# A nanobody against a TonB-like protein

An aspartate one place from the C terminus stands out in this site on the TonB-like protein of Gallaecimonas pentaromativorans: the starting nanobody surrounds it with salt bridges and hydrogen bonds from its framework. All structures here are predicted, and every effect reflects a computed assessment of the interface rather than a measurement.

Target sequence: MKRILLPALLALAGCSEQPEPQACQGLAACAAQMQQRVVSHADWVCHPELAQYLVVVTVRLDRQGQALGLGVSHSSGNSMVDNQSLEAVQQSLPLYEVSSLSDADFAEASEINFTFAGLDR

Starting nanobody: QVQLQESGGGLVQAGGSLRLSCVASGRTGSFDLDVWFRQAPGKERKFVAAIEGGSTLYAESVKGRFTISRDNAKNTVHLQMNSLKPEDTAVYYCHSWVMEPNVDYWGKGTQVTVSS

Numbering is sequential along each chain, with no antibody scheme. The aspartate is target D120, held by binder R38, K46 and S61. Binder L33, V35 and F47 gather on target L54, while W97 in CDR3 covers target V56, S73 and H74. In CDR2, L57 rests against target A8 and L10.

Mutations are always in the binder. Each design is made from, and compared with, the template, meaning the best design so far.

## The strand face and the CDR2 edge

Design 1 combines L33->Y in CDR1 with E100->T in CDR3, and predicted binding is greatly reduced. In the template, L33 lies against target L54, while E100 has no lasting contact. The mutant cannot be placed reliably, so it is only an inference that tyrosine is too bulky for the leucine's spot.

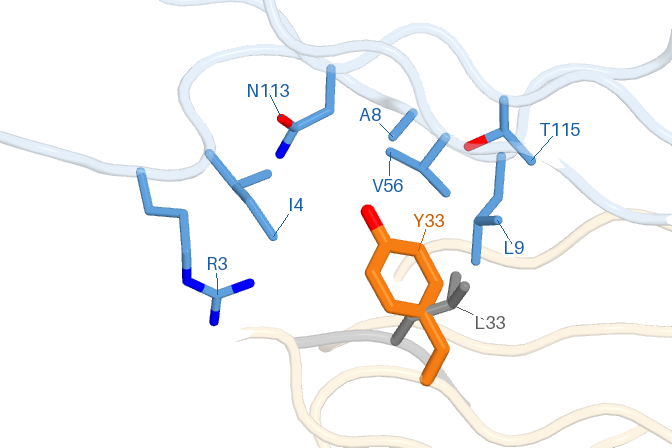
L33->Y near target R3, I4, V56, N113 and T115, with the old side chain gray, the new one orange and target residues blue. Here and below, any dashes link polar atoms that lie close in one sampled model; some don't hold up in repeat predictions, and the text doesn't count them.

Design 2, with L57->F and Y58->S in CDR2, is a far poorer predicted binder. L57 normally meets target A8 and L10, and Y58 grazes target L119. No dependable binding mode emerges. A rigid ring may fit the leucine's place badly, or losing the tyrosine may unsettle CDR2.

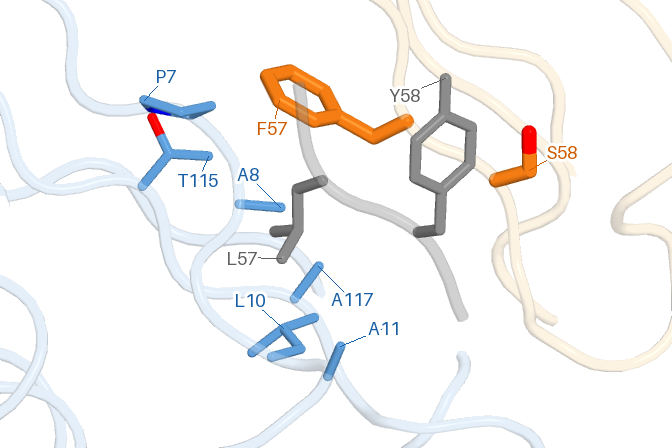
L57->F and Y58->S with target P7, A8, L10, A11, T115 and A117.

The predicted effect of design 3, L33->H plus S55->G in CDR2, is strongly negative. Histidine puts a polar ring where leucine offers target L54 a hydrophobic partner. Binder S55 has no stable contact to lose, although glycine could loosen its loop. With the pose uncertain, neither explanation can be confirmed.

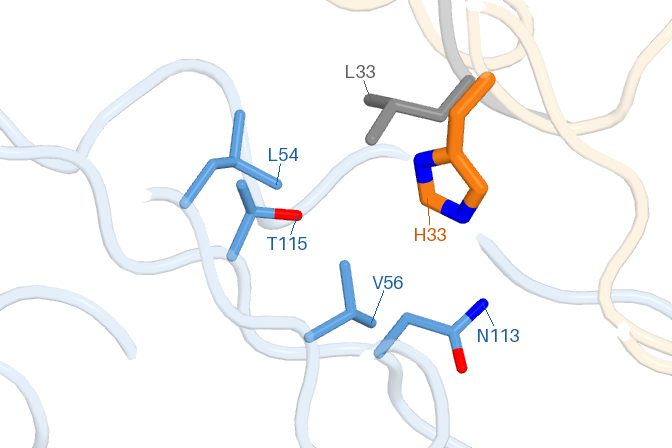
L33->H beside target L54, V56, N113 and T115.

Design 4 pairs E52->Y in CDR2 with W97->S and underperforms badly in silico. The template's E52 only brushes target I4 and N113, whereas W97 spreads over target V56, S73 and H74. Serine cannot supply that broad surface, which is a plausible cause, but the mutant yields no trustworthy complex to inspect.

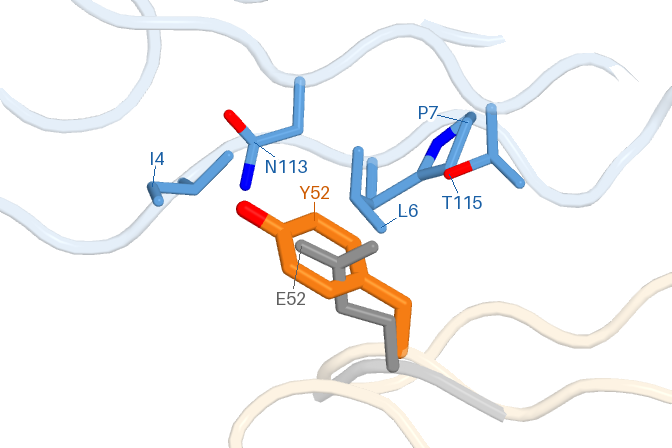
E52->Y laid onto the template's pose, near target I4, L6, P7, N113 and T115.

In design 5, L33->Y comes with H95->N in CDR3, and predicted binding is sharply reduced. The mutations alter a partner of target L54 and a light contact with target H74, and the nanobody finds no clear placement. Tyrosine is shared with design 1, which casts suspicion on it without isolating it.

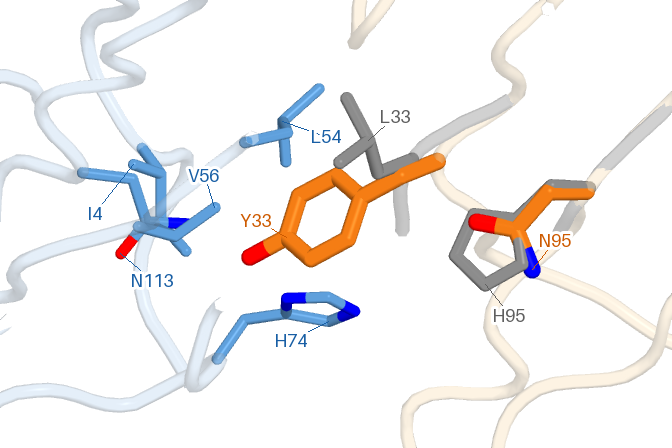
L33->Y and H95->N laid onto the template's pose, with target I4, L54, V56, H74 and N113.

## CDR2 and the target's terminal segments

Design 6 carries T56->V and A59->L, both in CDR2, and has a large negative predicted effect. Binder T56 has no persistent contact, and A59 only skims target D120, so the contacts explain little. Leucine might crowd the polar network around that aspartate, but the mutant's position is too uncertain to tell.

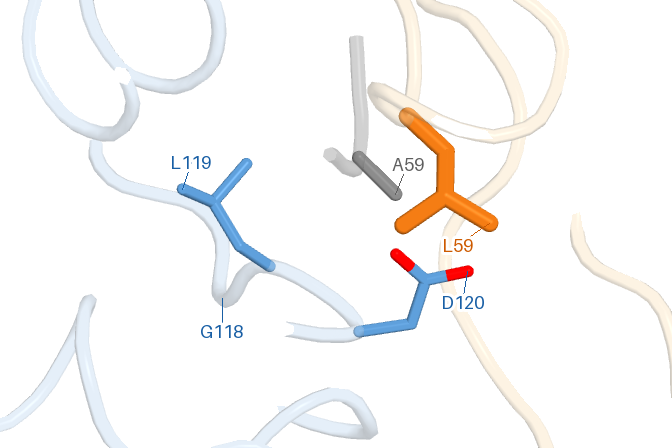
A59->L next to target G118, L119 and D120.

L57->I and W97->Y make design 7 a much poorer predicted binder. Both mutations are conservative, yet no convincing pose remains. Isoleucine branches closer to the backbone and may sit differently against target A8 and L10, while tyrosine offers less ring surface to target V56, S73 and H74. Shape probably matters at one or both positions.

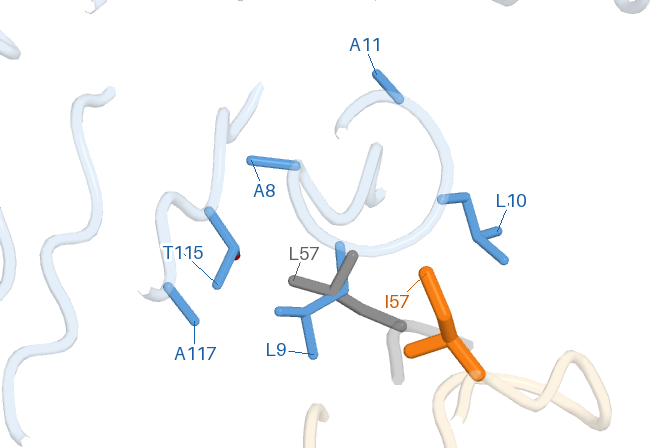
L57->I with target A8, L9, L10, A11, T115 and A117.

Design 8, L57->W with D104->A in CDR3, also underperforms by a wide margin in silico. Alanine cannot make the hydrogen bond that D104 forms with target H74, and tryptophan may be too large beside target A8 and L10. The complex is poorly defined, and either mutation could be responsible.

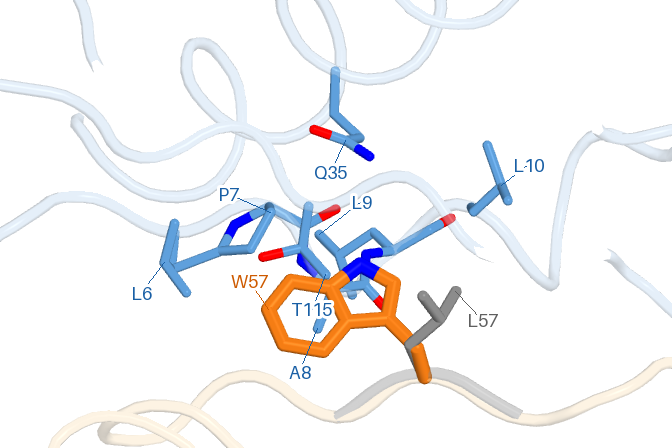
L57->W laid onto the template's pose, near target L6 to L10, Q35 and T115.

With S55->V and E100->D, design 9 leaves predicted binding essentially unchanged. Valine gains a nonpolar contact with target P7 that serine lacks, with no evident net benefit. Binder position 100 keeps its charge and still has no regular partner. Neither mutation is carried forward.

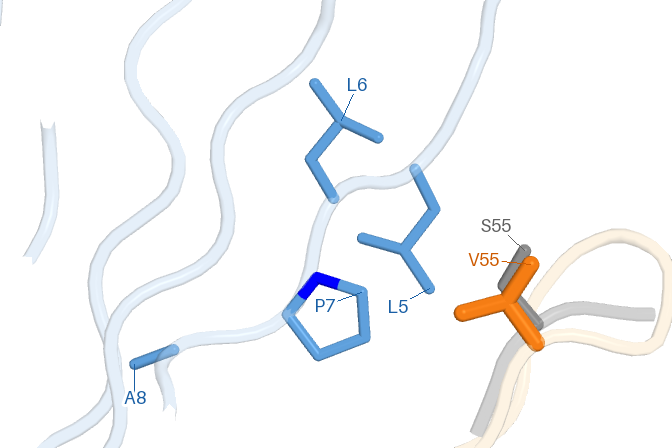
S55->V beside target L5, L6, P7 and A8.

## Around target L54 and H74

Design 10 joins L33->Y with T56->V, and the predicted effect is strongly negative. The tyrosine lies on target V56 instead of L54, and the new valine just reaches target P7. CDR3 shifts too: W97 leaves target V56 and S73 for L54, D104 loses its hydrogen bond to target H74, and N102 gains one to the backbone of target S73. The tyrosine appears to displace the tryptophan from its patch. The starting nanobody remains the template.

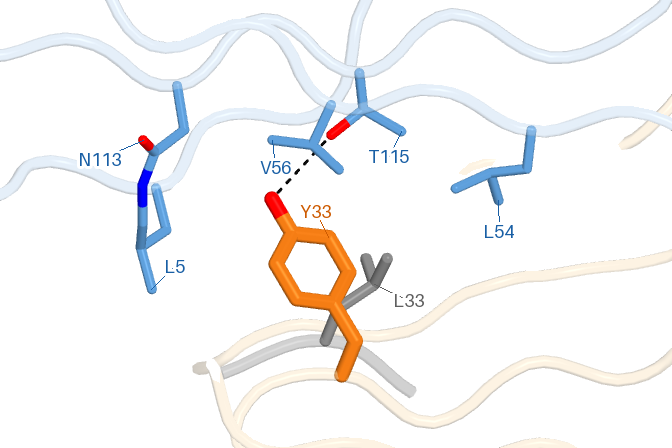
L33->Y among target L5, L54, V56, N113 and T115.

Design 11, with Y58->T and H95->F, outperforms the template in silico. Phenylalanine sits against target H74, which the histidine only grazes, and framework residue F37 gains contact with target L54. T58 gives up the tyrosine's faint contact with target L119. Fuller nonpolar packing on the strands is the likelier source of the gain, though the mutations are not separated. This design becomes the template.

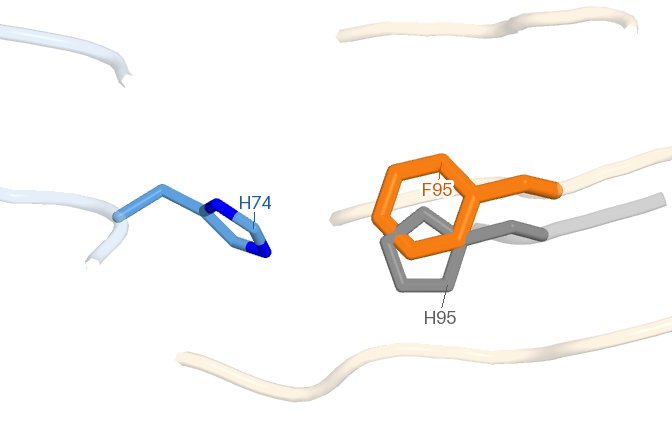
H95->F beside target H74.

Predicted binding is reduced in design 12, which combines S55->G with the reversion F95->H. Histidine hydrogen-bonds to target H74 in place of the phenylalanine's packing, and binder F37 loses target L54. Neither serine nor glycine at position 55 engages the target consistently. This suggests that packing is worth more here than the hydrogen bond, although glycine may contribute. The template keeps F95.

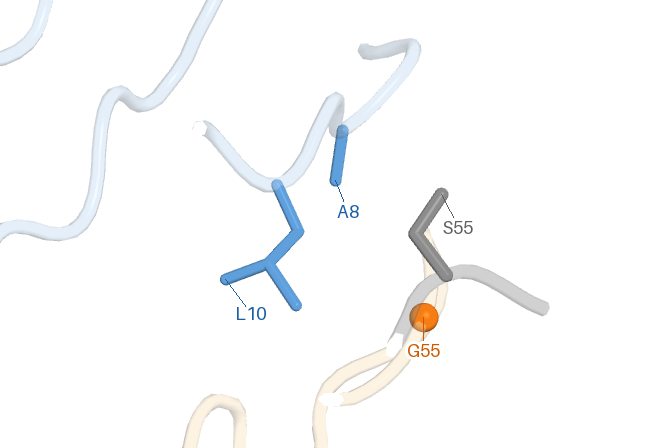
S55->G with target A8 and L10.

## The target's N terminus

Design 13 introduces D32->Y in CDR1 and E52->D, and predicted binding is about unchanged. The slight contact of D32 with target R3 disappears, and position 52 has no firm partner before or after. Elsewhere, binder F95 gains target L54 as L33 and V35 lose it, S61 gains target R121, and E60 loses a backbone hydrogen bond with target L119. These shifts may cancel, and the mutations are not kept.

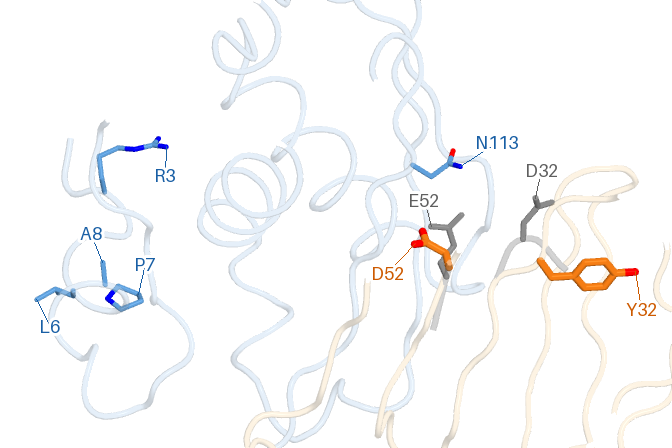
E52->D and D32->Y near target R3, L6, P7, A8 and N113.

Design 14, with E52->D and S55->F, is a better predicted binder. Both positions go from having no stable partner to joining the interface: D52 meets target L5, and F55 nestles against target I4, L5 and A31. Binder E60, F95 and M99 also gain target A11, L54 and R3, respectively, while V35 loses target L54.

A large nonpolar ring suits this hydrophobic patch. Since E52->D brings no net gain in design 13, phenylalanine probably contributes more, but it is never tested alone and may need the shorter aspartate nearby. Both mutations pass into the new template.

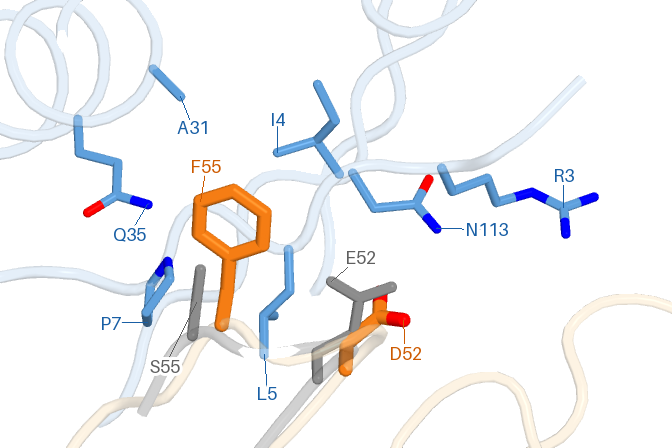
E52->D and S55->F with target R3, I4, L5, P7, A31, Q35 and N113.

## CDR3 over target V56, S73 and H74

Design 15 adds I51->N in CDR2 and W97->R, and it underperforms heavily in silico. Arginine puts a flexible, charged chain where tryptophan covers the strands. I51 hardly reaches target L5, but a polar replacement could disturb the nanobody's own packing. Both readings are tentative, as no reliable pose is found.

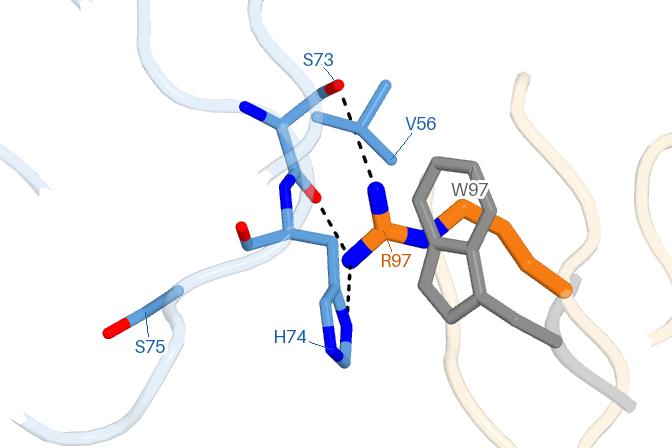
W97->R beside target V56, S73, H74 and S75.

For design 16, L57->V with W97->L, predicted binding is greatly reduced. Valine touches target L9 instead of P7 and A8, and of the tryptophan's partners, leucine keeps only target H74. Binder M99 moves onto target V56, D52 meets target P7, and R45 forms a backbone hydrogen bond with target Q52. However, binder K46 loses its salt bridge to target D120, E60 its packing on target A11, and F95 its contact with target H74. The smaller side chains seem to let the whole interface slip, and the template stays as it is.

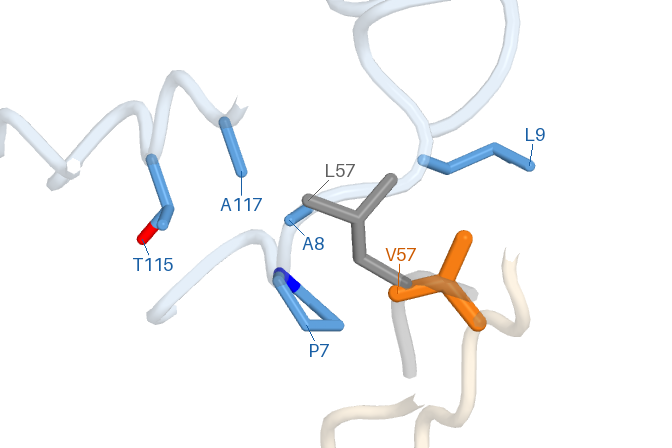
L57->V with target P7, A8, L9, T115 and A117.

## The whole interface

Design 14 is the best overall. It carries E52->D, S55->F, Y58->T and H95->F, has a confidently modelled interface, and is a far better predicted binder than the starting nanobody.

Final sequence: QVQLQESGGGLVQAGGSLRLSCVASGRTGSFDLDVWFRQAPGKERKFVAAIDGGFTLTAESVKGRFTISRDNAKNTVHLQMNSLKPEDTAVYYCFSWVMEPNVDYWGKGTQVTVSS

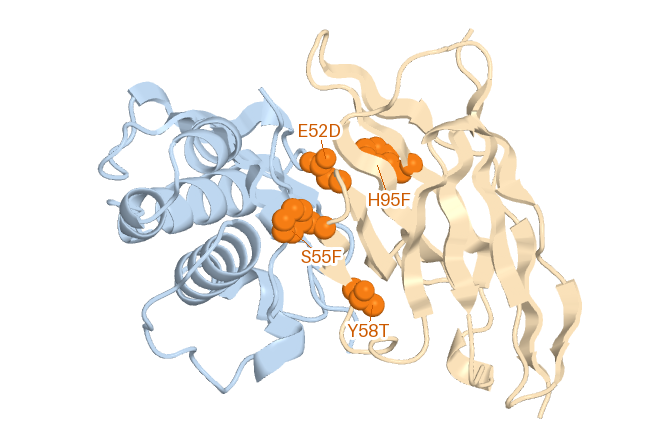
The final complex, with the target pale blue, the binder pale orange and the side chains that differ from the start as orange spheres.

The predictions favor close-fitting hydrophobic side chains across the target's strands: leucine at binder position 33 against target L5, L54 and T115, phenylalanine at 95 on target L54 and H74, and tryptophan at 97 over target V56, S73 and H74. Toward the target's N terminus, they favor leucine at 57 on target P7 and A8, and phenylalanine at 55 on target I4, L5 and A31, accompanied by aspartate at 52.

Polar contacts frame this packing. Binder R38, K46 and S61 hold target D120, F47 pairs with the backbone of target A51, and E60 and K63 bond to the backbone of target A11, though none of these is tested by mutation. Binder D32 forms a salt bridge with target R3, and D104 a hydrogen bond with target H74.

The predictions argue against tyrosine or histidine at 33, and against replacing L57 or W97, even with similar residues. Every design with such a change is a far poorer predicted binder, although each also carries a second mutation. The computed gains come in designs that keep those residues and add a nonpolar ring where the binder previously makes little or no contact.